The target is the molybdopterin synthase sulfur carrier subunit from Herpetosiphon: MIISIRLFAGLREALNQSSLNLDVAETATVGTALAQLAELHPKLPLTGLAYAINRQYVTLEATLQPNDELALIPPVSGG

The starting binder is an antibody Fv: VH: EVTLKESGPALVKPTQTLTLTCTFSGFPLFTFLVGVGWIRQPPGKALEWLANIYYDDSKMYNPSLKNRLTISKDTSKNQVVLTMTNMDPVDTATYYCARRKGARRGVWGQGTMVTVSS VL: DIQMTQSPSSLSASVGDRVTITCLASEDISSGLAWYQQKPGKAPKLLIYAASSLESGVPSRFSGSGSGTDYTLTISSLQPEDFATYYCQQYRRIPWTFGGGTKVEIK

A model of the two together, with the target as the first chain:
């Protein structure tokens, strides 16, 4: 299934883009999506993030649906 | 130094279940964003991706094989285990485990040859 | 599934030659592509990831380029240790798929 990833702050700067599409397994969680994103961009700083699906805060265990928007929100303190 | 080693039977009969183990040394298996995958290569043929398991226990399977594959990890033994049911002669291949962590280069085991024959 | 068409299937080259291998994806993979080197009886070795990023410890004579569906591995000056089979792999879409390989042989 396809989801969209929204990138903010250092993530946006690291990839020079504000969003990207990711093909994940049909029963993928936020944690699964992060692991797959790390395969595509192994230098991307994916530690200490907050997550939102369709503008609602979630945890790593939250399941994704086709065409969901997953926001990756870096911490203000940087870590 | 980080190393991986595949272990399991060299010979399996058709319809039997294959169990392969990937044993790690030189690193903690389950640090953030670490993933371990299984890949096979039939003799003289291209590589085929089978399954991955990640630090958070999330799993991915090749859809063509999903009903035959199970991947799991055993943190106490620093191992990843792949089970493949209903083996057939076309499944004869060298089976590799491989892992990746951050920007470090990918690390592959040496592979283990599995022959499926009566 | 995304098919990866690799060409040529084999080539003969001399030490010092510039070698170019191509990989064509059946749909856009947005640089989600790796290149591997495999010698007989050995596991594959990662050379290039994200289409153009060089893996740590890989010689700079290896380079990757391309975007969309068309990707290229280049060896700028072939060395004796570079005679091997090379595979591309897309990891943009599940299932992750490999090309059929390019065998680089001594001329």
């Amino acid at each position: 299934m396809i989801i969209s990833i929204r990138l903010f702050a250092g993530l946006r700067e690291a990839l020079n883009q504000s969003s990207l599409n990711l093909d994940v397994a049909e029963t993928a969680t936020v944690g699964t999506a992060l692991a797959q994103l790390a395969e595509l961009h192994p230098k991307l700083p994916l530690t200490g993030l907050a997550y939102a699906i369709n503008r609602q805060y979630v945890t790593l265990e939250a399941t994704l649906q086709p065409n969901d928007e997953l926001a990756l929100i870096p911490p203000v303190s940087g870590g | 130094e980080v190393t991986l080693k595949e272990s399991g039977p060299a010979l399996v009969k058709p319809t039997q279940t294959l169990t392969l183990t990937c044993t790690f040394s030189g690193f903690p298996l389950f640090t953030f964003l670490v993933g371990v995958g299984w890949i096979r290569q039939p003799p003289g043929k291209a590589l085929e991706w089978l399954a991955n398991i990640y630090y958070d226990d999330s799993k991915m399977y090749n859809p063509s094989l999903k009903n035959r594959l199970t991947i799991s990890k055993d943190t106490s033994k620093n191992q990843v285990v792949l089970t493949m049911t209903n083996m057939d002669p076309v499944d004869t291949a060298t089976y590799y485990c491989a892992r990746r962590k951050g920007a470090r280069r990918g690390v592959w085991g040496q592979g283990t040859m599995v022959t499926v024959s009566s | 599934d995304i098919q990866m068409t690799q060409s040529p299937s084999s080539l003969s080259a001399s030490v010092g030659d510039r070698v170019t291998i191509t990989c064509l994806a059946s749909e856009d993979i947005s640089s989600g592509l790796a290149w591997y080197q495999q010698k007989p009886g050995k596991a594959p070795k990662l050379l290039i990831y994200a289409a153009s990023s060089l893996e740590s410890g890989v010689p700079s004579r290896f380079s990757g380029s391309g975007s969309g569906t068309d990707y290229t591995l280049t060896i700028s000056s072939l060395q004796p240790e570079d005679f091997a089979t090379y595979y591309c792999q897309q990891y943009r879409r599940i299932p992750w798929t490999f090309g059929g390989g390019t065998k680089v042989e001594i001329k």

The prefixes H: and L: mark the binder's heavy and light chains, each numbered sequentially, and unprefixed residues belong to the target. The site centers on a helix running from G31 to L40, flanked by a strand carrying D23 and V24 and by loops around A25 and P42. The heavy chain starts out along the helix, while CDR-L3 spans the helix end and the strand. All structures and effects described here are inferred from computational predictions, and none is measured.

## Trial 1: H:60 and L:93

H:M60→I + L:R93→G replaces a methionine lying against T32 and Q36 and an arginine that forms a salt bridge with D23. The pair is predicted to be tolerated, without gain, so the starting design remains the incumbent. H:I60 keeps both contacts and adds A25, while L:G93 only grazes D23. The salt bridge appears dispensable, unless the isoleucine offsets its loss.

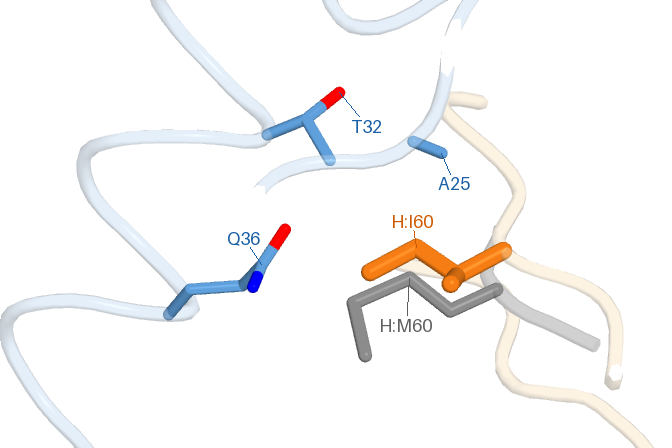
H:M60→I beside A25, T32 and Q36, with the old side chain gray, the new one orange and target residues blue. Only one of the repeated predictions is pictured each time, with dashes for its possible hydrogen bonds; the description keeps to bonds found in a majority of the models.

## Trial 2: H:55 and L:50

H:Y55→F + L:A50→P alters a tyrosine that brushes G31, L34, A35 and L60 and an alanine just within reach of L40. Predicted affinity is essentially unchanged, and the incumbent stays. H:F55 settles against L60 and L:P50 against P42, but these nonpolar contacts bring no evident net benefit.

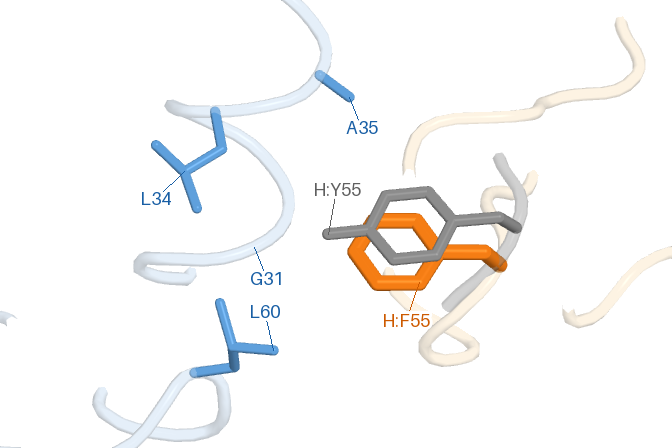
H:Y55→F with G31, L34, A35 and L60.

## Trial 3: H:55 and L:49

H:Y55→E + L:Y49→E puts acids in place of that same CDR-H2 tyrosine and a framework tyrosine resting on P42. This is predicted to destabilize the complex and is not kept. No reliable binding geometry emerges. Charged groups may suit these largely nonpolar patches poorly, though either change could be responsible.

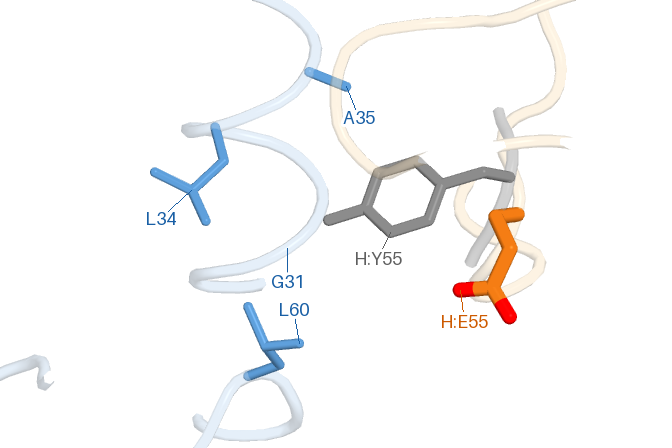
H:Y55→E laid onto the incumbent's pose, near G31, L34, A35 and L60.

## Trial 4: H:103 and L:93

H:A103→Y + L:R93→T enlarges a CDR-H3 alanine that skims P42 and again removes the arginine paired with D23. The combination is predicted to be harmless but no improvement, leaving the incumbent in place. H:Y103 leans on P42, and L:T93 hardly reaches D23. Once more, the salt bridge looks optional.

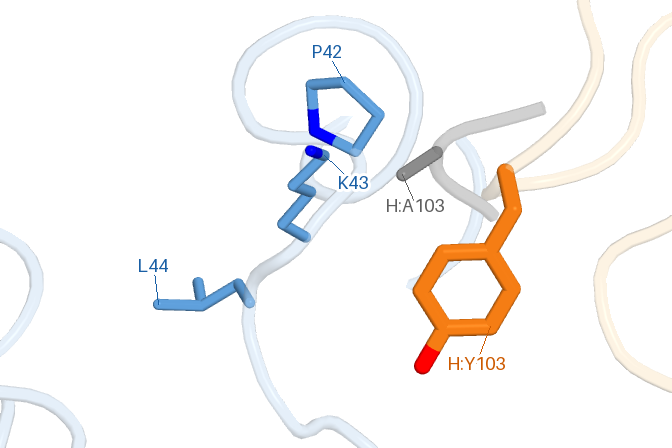
H:A103→Y with P42, K43 and L44.

## Trial 5: H:56 and H:58

H:D56→Y + H:S58→E changes two CDR-H2 residues at the start of the helix, which touch G31 and T32 respectively. Predicted affinity decreases, and both changes are dropped. The variant's placement is uncertain. Both side chains grow, so crowding is plausible, but the altered charges could also matter.

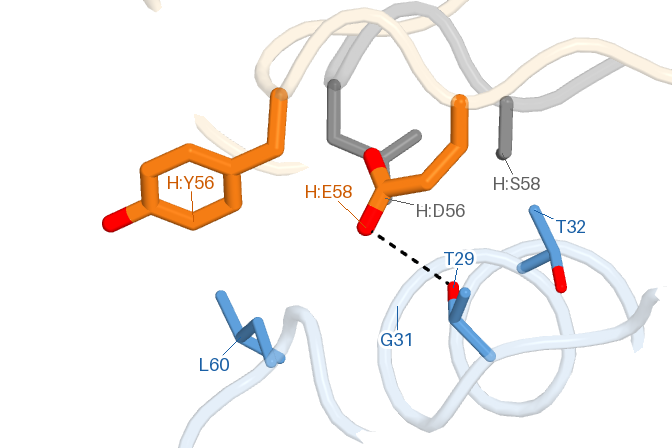
H:D56→Y + H:S58→E with T29, G31, T32 and L60.

## Trial 6: H:60 and L:93

H:M60→S + L:R93→Y shortens the residue on T32 and Q36 and swaps D23's salt-bridge partner for an aromatic ring. The pair is predicted to be advantageous and becomes the incumbent.

L:Y93 lies against D23, while H:S60 makes only faint contact with A25. Elsewhere, H:F32 gains L60, H:Y54 gains T32 and L:A50 gains P42, as H:L33 loses L46. The ring may cover the strand well, and the serine may leave H:Y54 room to approach the helix, but their contributions cannot be separated.

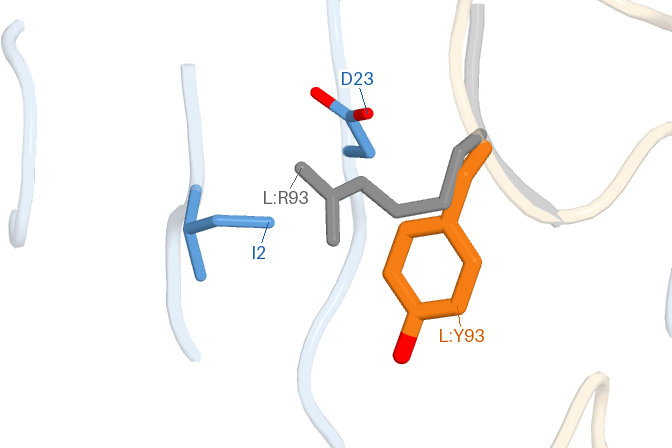
L:R93→Y with I2 and D23.

## Trial 7: L:94

L:I94→L changes a CDR-L3 residue that touches V24 and hydrogen-bonds to D23 through its backbone. Predicted affinity decreases sharply, so isoleucine stays. The variant has no dependable pose. Moving the side-chain branch one carbon outward may disturb the fit against the strand and the backbone bond beside it, even though size and hydrophobicity are preserved.

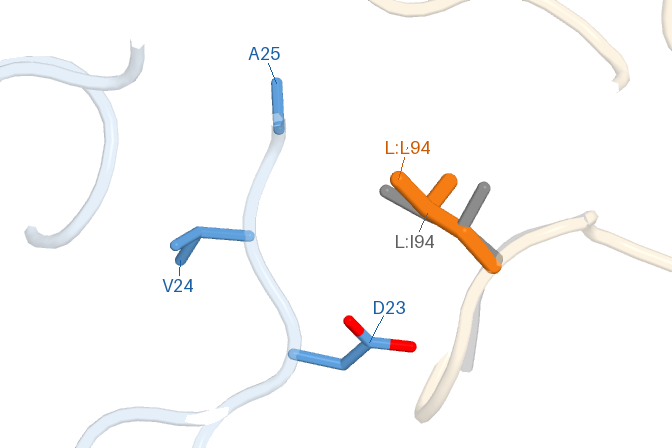
L:I94→L laid onto the incumbent's pose, beside D23, V24 and A25.

## Trial 8: L:31 and L:92

L:S31→Y + L:R92→Q replaces a serine with no persistent target contact and an arginine that touches L40 and hydrogen-bonds to the N21 backbone. Together they are predicted to be very damaging and are discarded. New contacts cannot be assigned with confidence. Added bulk in CDR-L1, loss of the arginine or their combination could be the cause.

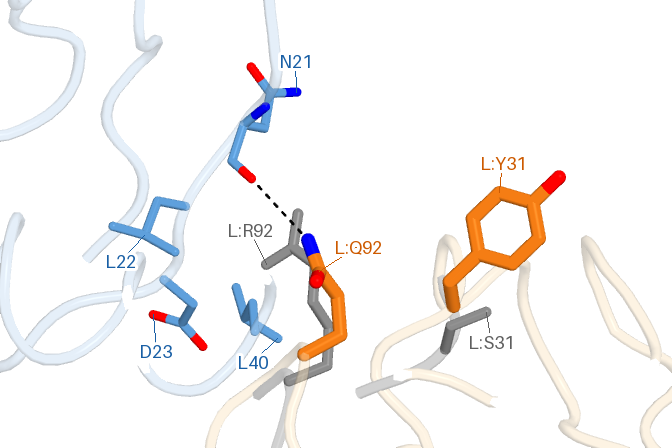
L:S31→Y + L:R92→Q with N21, L22, D23 and L40.

## Trial 9: L:49 and L:93

L:Y49→H + L:Y93→E exchanges the tyrosines covering P42 and D23. This is predicted to destabilize the complex severely, and the incumbent stands. No trustworthy pose is available. Repulsion between L:E93 and D23 would fit the acceptance of arginine, glycine, threonine and tyrosine there, but poorer coverage of P42 by histidine may contribute too.

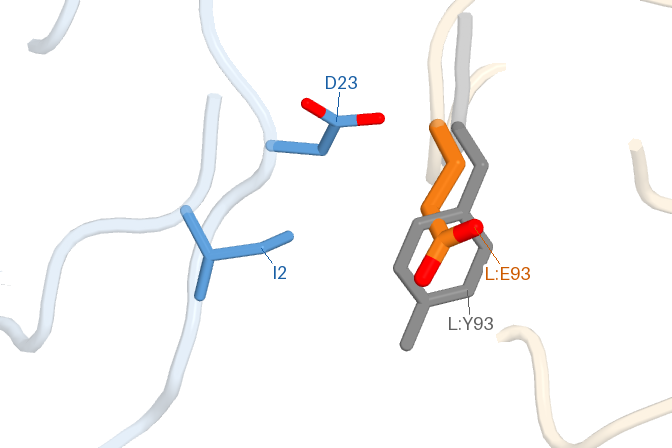
L:Y93→E with I2 and D23.

## Trial 10: H:58 and L:91

H:S58→Y + L:Y91→K removes a serine now hydrogen-bonded to T32 and a tyrosine that lies over E39 and L40 while bonding to the E39 backbone. The pair is predicted to be highly harmful and is not retained. The binding geometry is unresolved. A ring may not fit beside T32, and lysine is unlikely to reproduce the tyrosine's flat packing surface.

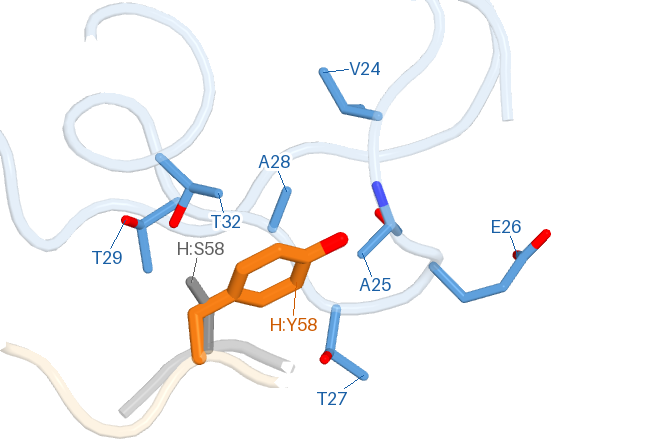
H:S58→Y laid onto the incumbent's pose, with V24 through T29 and T32.

## Trial 11: H:55 and H:58

H:Y55→L + H:S58→Q replaces the tyrosine now resting on G31 and the serine bonded to T32. Predicted affinity decreases steeply, and neither change is kept. There is no credible pose to inspect. Larger residues at H:58 keep accompanying losses, which suggests limited space, although each so far comes with another change.

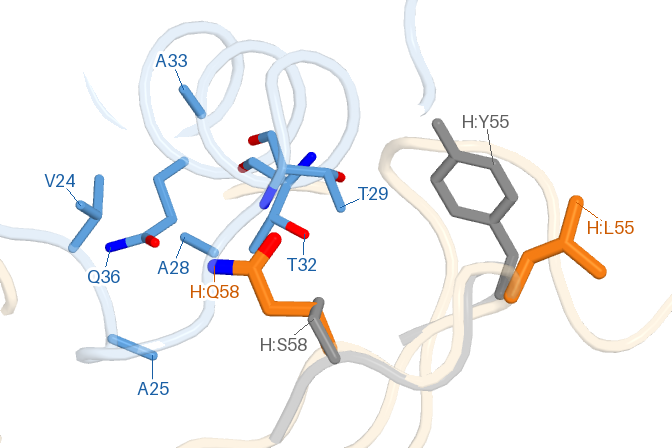
H:Y55→L + H:S58→Q laid onto the incumbent's pose, near A25, A28, T29, T32 and Q36.

## Trial 12: H:101 and L:92

H:K101→G + L:R92→Q removes a CDR-H3 lysine with no lasting target contact and revisits the arginine that engages N21 and L40. Predicted affinity increases, making this the incumbent.

The H:G101 backbone hydrogen-bonds to E39, and L:Q92 keeps L40 without the N21 bond. H:F32 gains L34, H:L33 regains L46 and the L:Y91 backbone bonds to Q36, while H:L33 loses A35, H:Y54 loses T32 and H:A103 loses P42. Glycine may let CDR-H3 turn toward E39. Since L:Q92 is acceptable here, trial 8's loss probably involves L:Y31, unless the glycine compensates for the glutamine.

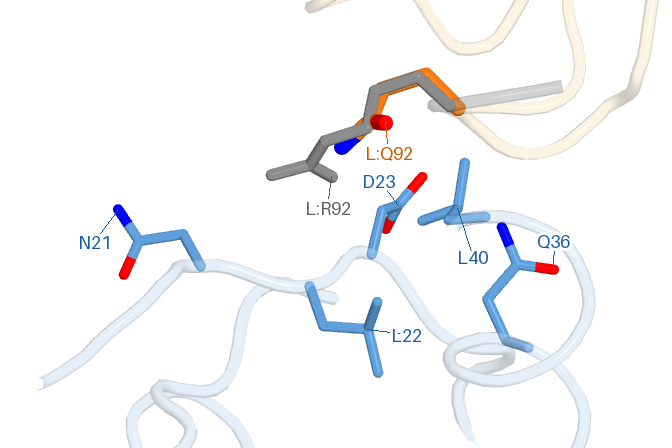
L:R92→Q with N21, L22, D23, Q36 and L40.

## Trial 13: H:33

H:L33→G deletes a CDR-H1 side chain that sits against L34 and L46. The change is predicted to stabilize the complex and is carried forward.

H:G33 scarcely meets A35, and the binder shifts on the target. H:F32 trades L34 and T47 for G31, while H:Y54 trades A35 for A25 and T32. Despite its hydrophobic contacts, the leucine may have held the heavy chain away from a better fit near the start of the helix.

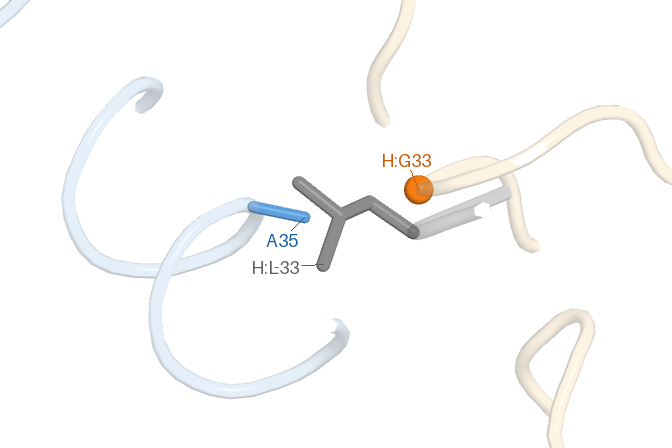
H:L33→G beside A35, with the previous binder laid onto the new pose.

## Trial 14: H:58

H:S58→I places a branched, nonpolar side chain where serine now touches A28. It is predicted to be strongly damaging, so the incumbent is unchanged. Although the variant cannot be placed reliably, this isolated change supports the inference from glutamate, tyrosine and glutamine that there is little room here.

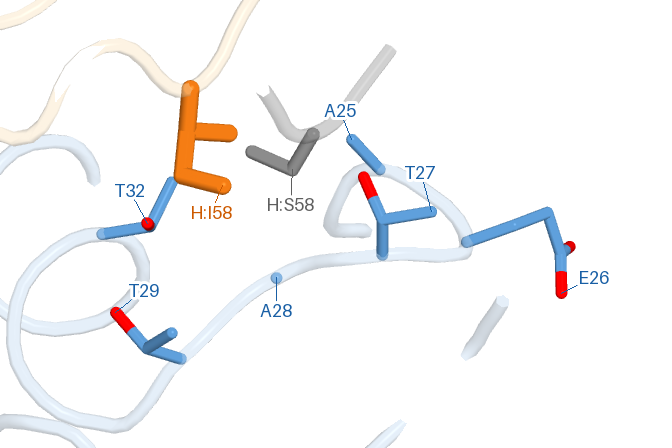
H:S58→I with A25 through T29 and T32.

## Trial 15: H:35 and H:58

H:G35→R + H:S58→A replaces a CDR-H1 glycine lacking consistent target contact and trims the serine next to A28. The pair is predicted to be helpful and becomes the incumbent.

H:R35 lies against E39 and forms a salt bridge with it, while H:A58 meets T32. H:Y54 regains A35, H:Y55 loses T32, and H:D56 gives up its packing against T29 and its bond to that residue's backbone. Charge pairing and a compact methyl group may both help, but neither is tested alone.

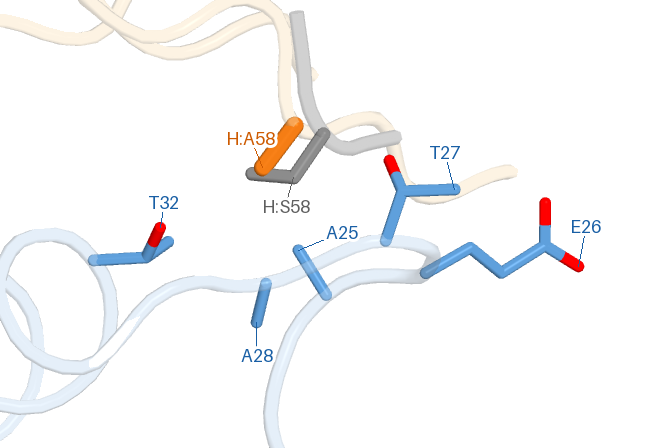
H:S58→A with A25 through A28 and T32.

## The resulting design

The best design overall comes from trial 15: VH: EVTLKESGPALVKPTQTLTLTCTFSGFPLFTFGVRVGWIRQPPGKALEWLANIYYDDAKSYNPSLKNRLTISKDTSKNQVVLTMTNMDPVDTATYYCARRGGARRGVWGQGTMVTVSS VL: DIQMTQSPSSLSASVGDRVTITCLASEDISSGLAWYQQKPGKAPKLLIYAASSLESGVPSRFSGSGSGTDYTLTISSLQPEDFATYYCQQYQYIPWTFGGGTKVEIK

It carries H:L33→G + H:G35→R + H:S58→A + H:M60→S + H:K101→G + L:R92→Q + L:R93→Y, and predicted affinity increases greatly over the start.

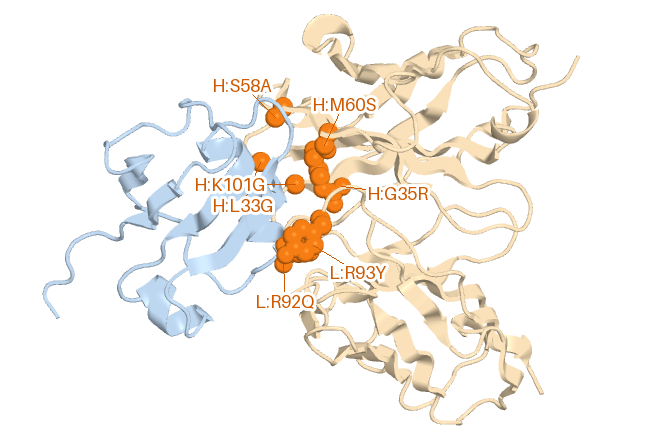
The final complex, with the target pale blue, the binder pale orange and side chains that differ from the start as orange spheres.

## What the target favors

At the end of the helix, the predictions favor positive charge and aromatic packing. H:R35 and H:R100 both form salt bridges with E39, while L:Y91 covers E39 and L40 and bonds to the E39 backbone. L:Q92 adjoins L40, and L:Y49 and L:A50 cover P42.

At the start of the helix, they favor aromatic rings interspersed with small residues. H:F32 meets G31 and L60, H:Y55 meets G31, and H:Y54 spans A25, T32, A35 and Q36. H:D56 hydrogen-bonds to T29 and T32, and H:K59 pairs backbone to backbone with E26. Glycine at H:33, alanine or serine at H:58 and serine at H:60 seem to permit this close approach, though only the glycine's benefit is isolated.

Along the strands, they favor L:Y93 over I2 and D23, with isoleucine at L:94 holding a backbone bond to D23.

The clearest things to avoid are bulk at H:58 and leucine at L:94. On the weaker evidence of paired changes, the predictions also disfavor glutamate at H:55 or L:93, tyrosine at H:56 or L:31, and replacement of L:Y49 or L:Y91.